We start with a 94-residue helical minibinder set against a bacterial SH3b domain-containing protein. Structures and binding effects alike are computed predictions, not measurements.

Target sequence: MSRTIAASMLAICLAVPSLARAEADGPDSWAVTGVAGNDVLNIRAQPNATARIVGVIPPDGRDLANLGCTGIPSFAQWEQMSERARRAAGANRWCRIRYRDTEGWVRGKFLAEGS

Starting design: QPSEEERRERERERERRYEEEQMQIIFDAIDDAESPSAVPDPEIDRLAAEIYAAIAADDFERFLALAEQLLAALERNPDPRLRQLWRTVRQLIQ

The predicted pose of the binder on its target:
């Protein structure tokens, strides 16, 4: 009497939580701020002010998709920074955005949370 | 009479406050000079970014060295939109 013990690999259906791609750092969208009414905000091919301009956004531009920013300190680093240091780090920030059909980089200081 | 240690602490506090004021003045001047649409001189743009990084790191020695370089770059590239920045940096250095 031989019972063959087939070691069936139990398919462990682990409920793998979705990678939290949500809102890591920042809102879903941006609005333009701090741009004079007769000026524009450049969209650049790279995260620097001398990169090729690939588009422009008017001073009242809205619905800029937030695709992530550079220069964001880790939470541990942020906790150790003075307020001035936090502002200075933020001043170097560039954010990747999409405005209508144009994707590119904008200077973070000209962005506010979109409504 | 304050102890010697208390006197040294007050001197260090005054020095820190001076450094913070100088960095704040230049931070505000650079921030005010930034344009959303201009194509800056690449050297001035790089120096501004490095100054921001030195301020973020609380590195006053590096901040001063960069401010001296920024003054020289501003004098080589006179731009009316950068005139107030030039005045501010010159006042700090000289």
């Amino acid at each position: 009497m031989s019972r063959t013990i087939a070691a069936s690999m139990l398919a462990i259906c682990l409920a793998v939580p979705s990678l939290a791609r949500a809102e890591a750092d920042g809102p879903d969208s941006w609005a333009v701020t701090g741009v004079a009414g007769n000026d524009v905000l450049n969209i650049r091919a790279q995260p620097n002010a001398t990169a090729r301009i690939v588009g422009v956004i008017p001073p009242d531009g809205r619905d800029l998709a937030n695709l992530g920013c550079t220069g964001i300190p880790s939470f541990a680093q942020w906790e150790q920074m003075s307020e001035r240091a936090r502002r200075a780090a933020g001043a170097n920030r560039w954010c990747r955005i999409r405005y209508r059909d144009t994707e590119g980089w904008v200077r973070g200081k000209f962005l506010a949370e979109g409504s | 009479q304050p102890s010697e240690e208390e006197r040294r602490e007050r001197e260090r506090e005054r020095e820190r406050r001076y450094e913070e004021e100088q960095m704040q003045i230049i931070f505000d001047a650079i921030d005010d000079a930034e344009s959303p649409s201009a194509v800056p001189d690449p050297e001035i743009d790089r120096l501004a970014a490095e100054i921001y990084a030195a301020i973020a790191a609380d590195d006053f020695e590096r901040f001063l060295a960069l401010a001296e370089q920024l003054l020289a770059a501003l004098e080589r590239n006179p731009d009316p939109r950068l005139r107030q920045l030039w005045r501010t940096v010159r006042q700090l250095i000289q």

The binder's first two helices meet a target helix bearing Arg84, Arg87 and Ala88, with binder Phe27 lying against the latter two. In the loop between those helices, binder Pro36 rests on target Val35, Leu41 and Phe110 and forms a backbone hydrogen bond with target Asn42. Acidic binder residues pair with target Arg84, Arg107 and Lys109.

Each variant edits the best binder so far, which we call the template.

## Positions 27 and 36

We change phenylalanine 27 to isoleucine and proline 36 to methionine. According to the structural model, binding drops sharply. Both original residues nestle against the target, and without them no reliable pose emerges, so we cannot separate their effects.

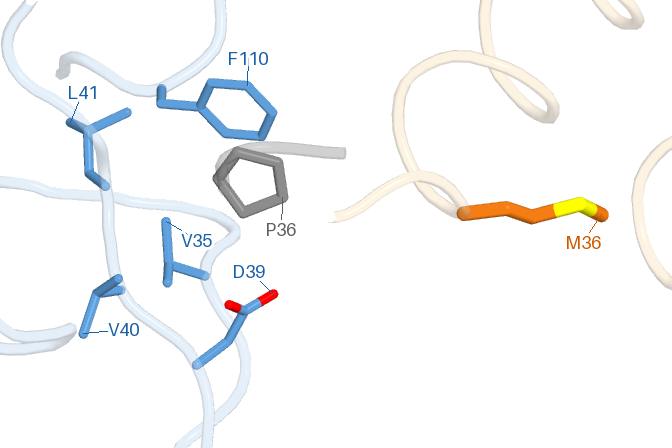
Proline 36 to methionine, overlaid on the template's pose near target Val35, Leu41 and Phe110, with the old side chain gray, the new orange and target residues blue. Here and below, any dashes link polar atoms that lie close in one sampled model; only those that persist from model to model count as bonds in the text.

## Tyrosine and glutamine

Taken together, phenylalanine 27 to tyrosine and proline 36 to glutamine appear to disfavor binding strongly in the prediction. Again the placement is uncertain. Tyrosine adds only a hydroxyl, while glutamine puts a flexible, polar chain on a largely hydrophobic target patch, a plausible mismatch.

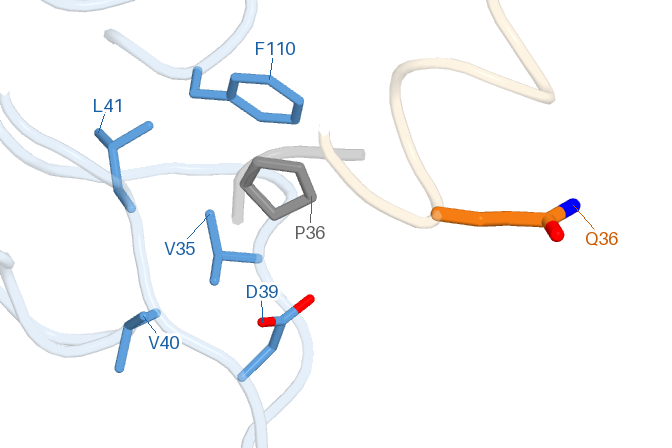
Proline 36 to glutamine, overlaid on the template's pose beside target Val35, Leu41 and Phe110.

## Positions 27 and 30

Phenylalanine 27 to methionine, with isoleucine 30 to leucine: a better predicted binder. Met27 keeps target Arg87 and Ala88 and trades Ala91 for Arg84, perhaps because a flexible, nonpolar chain fits along the arginine stems. Target Arg87 loses its hydrogen bond to binder Gln24 but pairs with binder Asp31. Position 30 has no lasting contact either way, though it may contribute indirectly. Both edits enter the template.

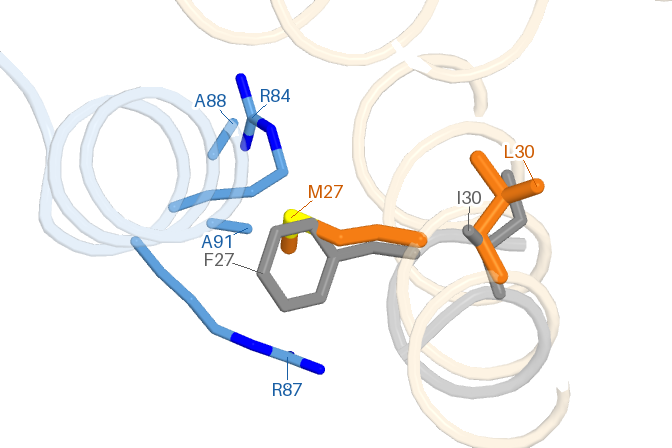
Phenylalanine 27 to methionine and isoleucine 30 to leucine, with target Arg84, Arg87, Ala88 and Ala91.

## Glutamate and threonine

For methionine 27 to glutamate with proline 36 to threonine, the predicted effect is highly unfavorable. No dependable pose remains to inspect. Both edits put polar groups where nonpolar side chains touched the target, which may explain the loss.

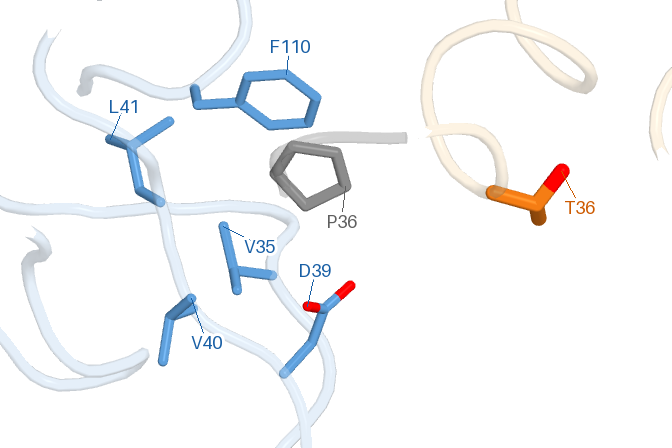
Proline 36 to threonine, overlaid on the template's pose near target Val35, Leu41 and Phe110.

## Positions 27 and 28

With methionine 27 to glutamate and aspartate 28 to glutamate, interaction is expected to be strongly disfavored. An acid beside arginines sounds attractive, yet Glu27 only grazes the target residues that methionine lay against. Binder positions 28 and 31 also lose their salt bridges to target Arg87.

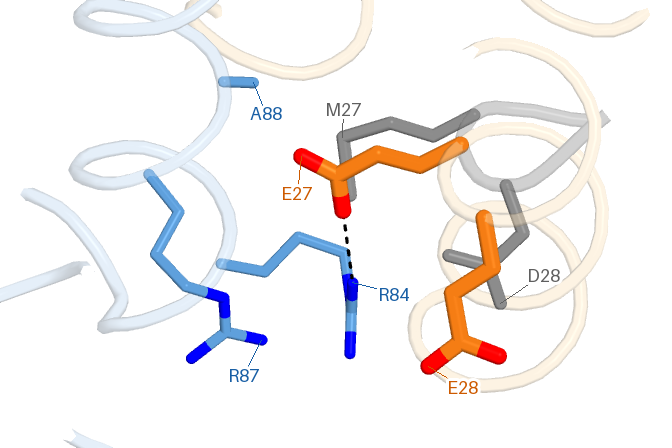
Methionine 27 to glutamate and aspartate 28 to glutamate, with target Arg84, Arg87 and Ala88.

## Positions 27, 36 and 39

Next come methionine 27 to serine, proline 36 to alanine and valine 39 to alanine. The model predicts much weaker binding. Ser27 and Ala39 make no sustained contact. Ala36 still touches target Val35, Leu41 and Phe110, but loses Asp39, Val40 and the backbone bond to Asn42. These smaller side chains probably leave the interface underfilled.

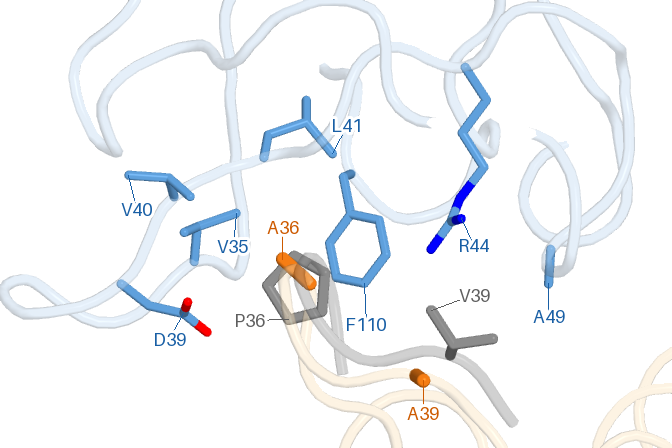
Proline 36 to alanine and valine 39 to alanine, with target Val35, Leu41, Arg44, Ala49 and Phe110.

## Positions 24 and 93

Glutamine 24 to tyrosine, together with isoleucine 93 to valine, appears to favor binding in the model. Where glutamine merely brushed target Arg84 and Arg87, tyrosine settles against Arg84, and aromatic rings generally suit arginine's flat, charged group. Position 93 has no regular target contact, so tyrosine is the likelier cause, though it is not isolated. We carry both forward.

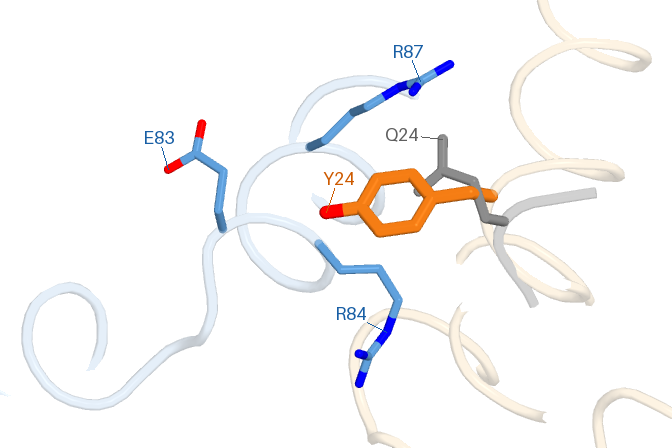
Glutamine 24 to tyrosine, beside target Glu83, Arg84 and Arg87.

## Positions 24, 31 and 53

Tyrosine 24 to asparagine, aspartate 31 to asparagine and alanine 53 to glycine: a worse predicted binder. Asn24 still touches target Arg84, without a ring. Neutral Asn31 keeps the backbone bond to target Lys109 but gives up the salt bridge to Arg87. Position 53 stays marginal to the interface, although glycine could loosen its helix.

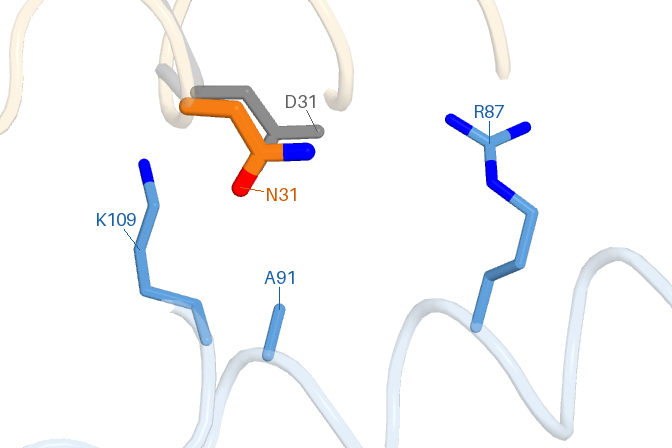
Aspartate 31 to asparagine, with target Arg87, Ala91 and Lys109.

## Positions 36 and 56

For proline 36 to phenylalanine with alanine 56 to isoleucine, the computed effect is very unfavorable. The model cannot place this variant with confidence. Proline fitted the target's hydrophobic patch and alanine sat against target Ala89, so either larger residue might crowd its site.

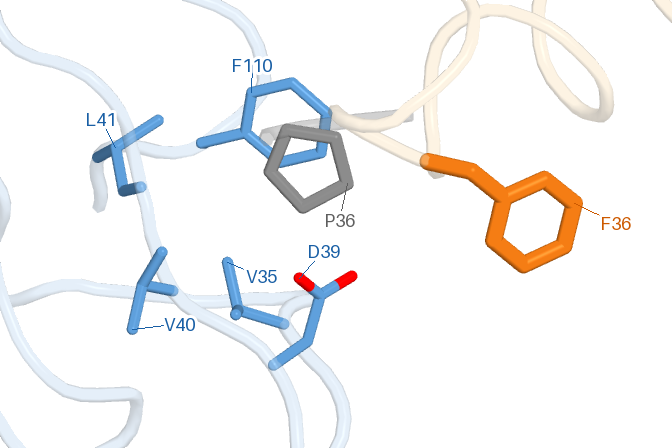
Proline 36 to phenylalanine, overlaid on the template's pose near target Val35, Leu41 and Phe110.

## Positions 23, 40 and 68

With methionine 23 to tyrosine, proline 40 to glutamine and glutamate 68 to arginine, interaction is predicted to be favored. Tyr23 keeps methionine's contact with target Arg84. Gln40 adds a backbone hydrogen bond to target Ala49, plausibly because it has the amide hydrogen proline lacks, and binder Asp45 now bonds to that alanine too. Position 68 makes no steady contact. Although the salt bridges from binder Asp31 to target Arg87 and binder Glu34 to target Lys109 disappear, all three edits join the template.

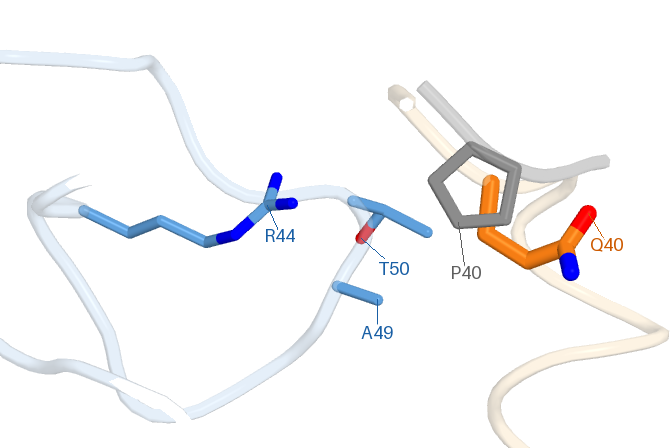
Proline 40 to glutamine, with target Arg44, Ala49 and Thr50.

## Positions 31, 34 and 42

We try aspartate 31 to proline, glutamate 34 to aspartate and proline 42 to arginine. According to the model, binding falls steeply. Pro31 loses the salt bridge and backbone bond to target Lys109, and may distort its helix. Asp34 keeps its charge but seems too short to pair with target Arg107. Arg42 scarcely reaches target Thr50, where proline rested, and binder Gln40 loses its backbone bond.

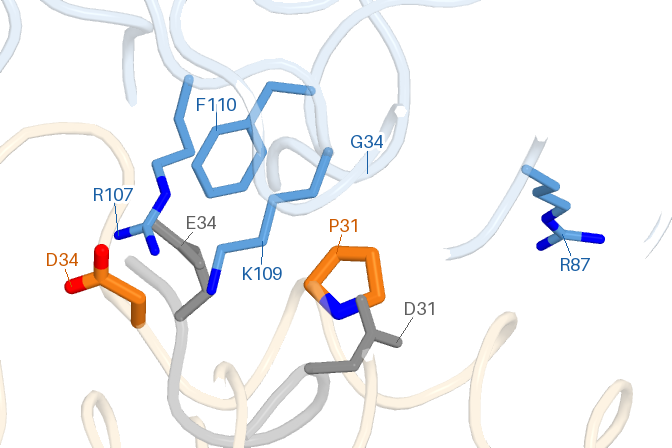
Glutamate 34 to aspartate and aspartate 31 to proline, with target Arg87, Arg107, Lys109 and Phe110.

## Positions 27 and 45

Combined, methionine 27 to glutamine and aspartate 45 to arginine appear to disfavor binding heavily in the prediction. No trustworthy pose results. Glutamine makes the contact with target Arg87 and Ala88 polar, while arginine reverses the charge of a residue that bonded to target Ala49. Either could be responsible.

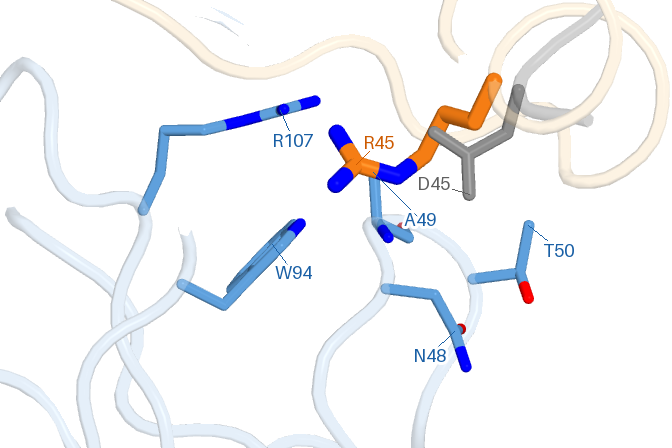
Aspartate 45 to arginine, overlaid on the template's pose near target Ala49, Thr50 and Arg107.

## Positions 34, 52 and 58

Glutamate 34 to glycine, tyrosine 52 to phenylalanine and aspartate 58 to tyrosine: a far worse predicted binder. The pose is unresolved, so we reason from the template. The edits remove the acids paired with target Arg107 and Arg84, probably a greater loss than the hydroxyl at binder position 52.

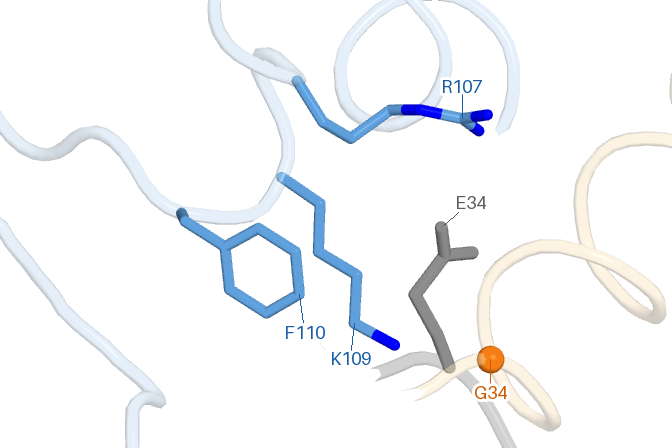
Glutamate 34 to glycine, with target Arg107, Lys109 and Phe110.

## Positions 23 and 24

For tyrosine 23 to methionine with tyrosine 24 to glutamine, both restoring starting residues, the predicted effect is unfavorable. Met23 still touches target Arg84, but Gln24 loses tyrosine's close contact and its hydrogen bond to that arginine's backbone. Binder Ile55 also loses its bond there, suggesting that the rings help organize this corner.

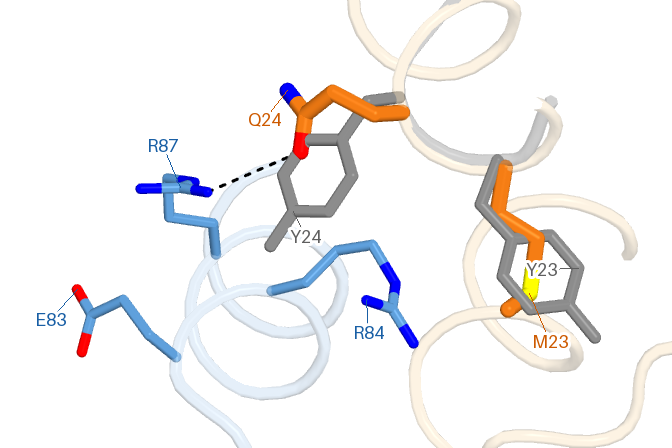
Tyrosine 24 to glutamine and tyrosine 23 to methionine, with target Glu83, Arg84 and Arg87.

## Positions 13, 49 and 52

With glutamate 13 to glutamine, alanine 49 to arginine and tyrosine 52 to arginine, interaction is expected to be essentially unaffected. Position 13 has no stable contact. Arg49 adds contact with target Asn92, and Arg52 hydrogen-bonds to it, but loses target Ala88 and brings positive charge near target Arg107. Gains and costs may cancel, and the template stands.

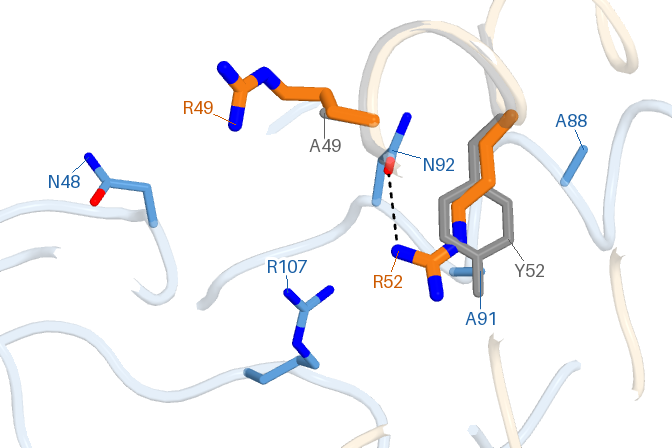
Tyrosine 52 to arginine and alanine 49 to arginine, with target Ala88, Ala91, Asn92 and Arg107.

## Positions 20 and 24

Now we change glutamate 20 to arginine and tyrosine 24 to methionine. The structural model says binding decreases. A salt bridge to target Arg84 becomes a meeting of like charges, and Met24 loses tyrosine's hold on the same residue. Both probably cost something.

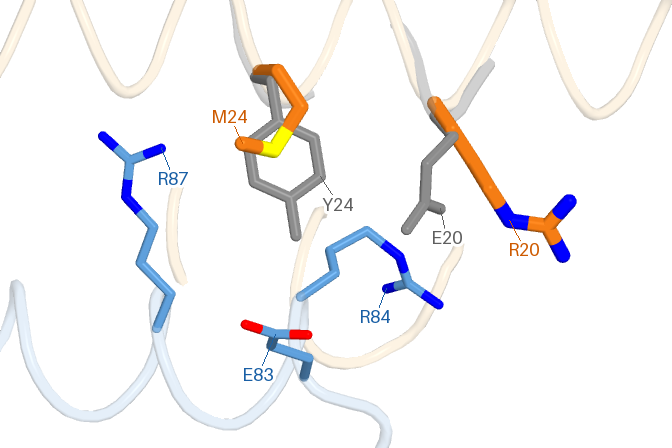
Tyrosine 24 to methionine and glutamate 20 to arginine, with target Glu83, Arg84 and Arg87.

## Positions 24, 27 and 45

Together, tyrosine 24 to glutamine, methionine 27 to glutamate and aspartate 45 to glutamate appear to disfavor binding markedly in the model. Glu45 preserves aspartate's contacts, but Gln24 lets go of target Arg84. Glu27 forms a salt bridge with target Arg87, yet binder Asp28 loses its own, and position 27 no longer covers target Ala88. The new charge pair seems a poor trade.

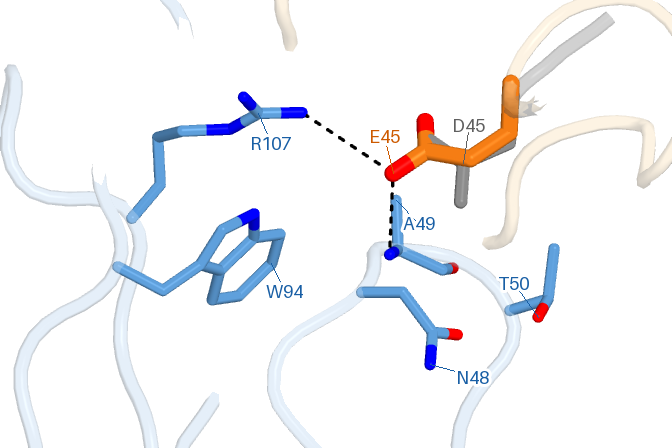
Aspartate 45 to glutamate, with target Asn48, Ala49, Thr50 and Arg107.

## Positions 23 and 56

Tyrosine 23 to isoleucine, with alanine 56 to aspartate: a worse predicted binder. Ile23 still meets target Arg84, but binder Glu20, Ile55 and Asp58 each lose an interaction with it. Where alanine lay against target Ala85, Asp56 only skims the surface, perhaps because this nonpolar patch offers its charge no partner.

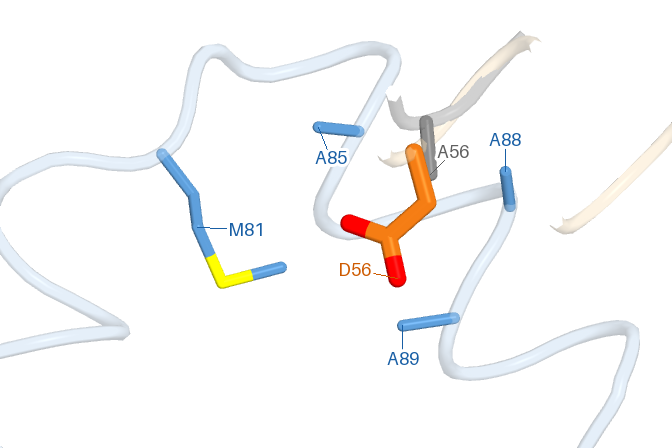
Alanine 56 to aspartate, with target Met81, Ala85, Ala88 and Ala89.

## What this target wants

The best design is the template carrying Tyr23, Tyr24, Met27, Leu30, Gln40, Arg68 and Val93. Its predicted binding is far better than the start's, and its interface is modelled with confidence.

Final design: QPSEEERRERERERERRYEEEQYYIIMDALDDAESPSAVQDPEIDRLAAEIYAAIAADDFERFLALARQLLAALERNPDPRLRQLWRTVRQLVQ

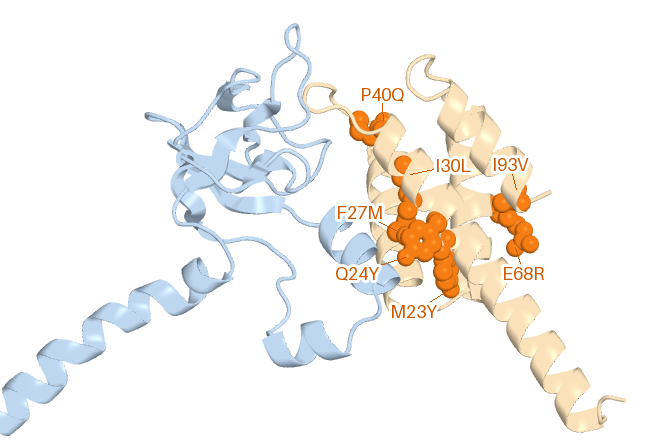
The final complex, target pale blue and binder pale orange, with side chains that differ from the start as orange spheres.

These edits came in groups, so advice on any single position is an inference. Around target Arg84, the predictions favor tyrosines at binder positions 23 and 24, with acids at 20 and 58. Against target Arg87 and Ala88 they favor flexible, nonpolar methionine at binder 27, with aspartate at 28 supplying the charge.

In the binder's loop and its approach, they favor Asp31 and Glu34 facing target Lys109 and Arg107, and Pro36 on the hydrophobic patch; every variant replacing that proline fares far worse. Binder Gln40 and an acid at 45 supply hydrogen bonds to target Ala49. Along the binder's second helix, small, nonpolar Ala56 suits the target's alanines, while 49 and 52 seem able to accept arginine.

The predictions argue against polar residues at binder 27, shortening or removing the acids that reach the target's basic residues, and placing positive charge beside target Arg84.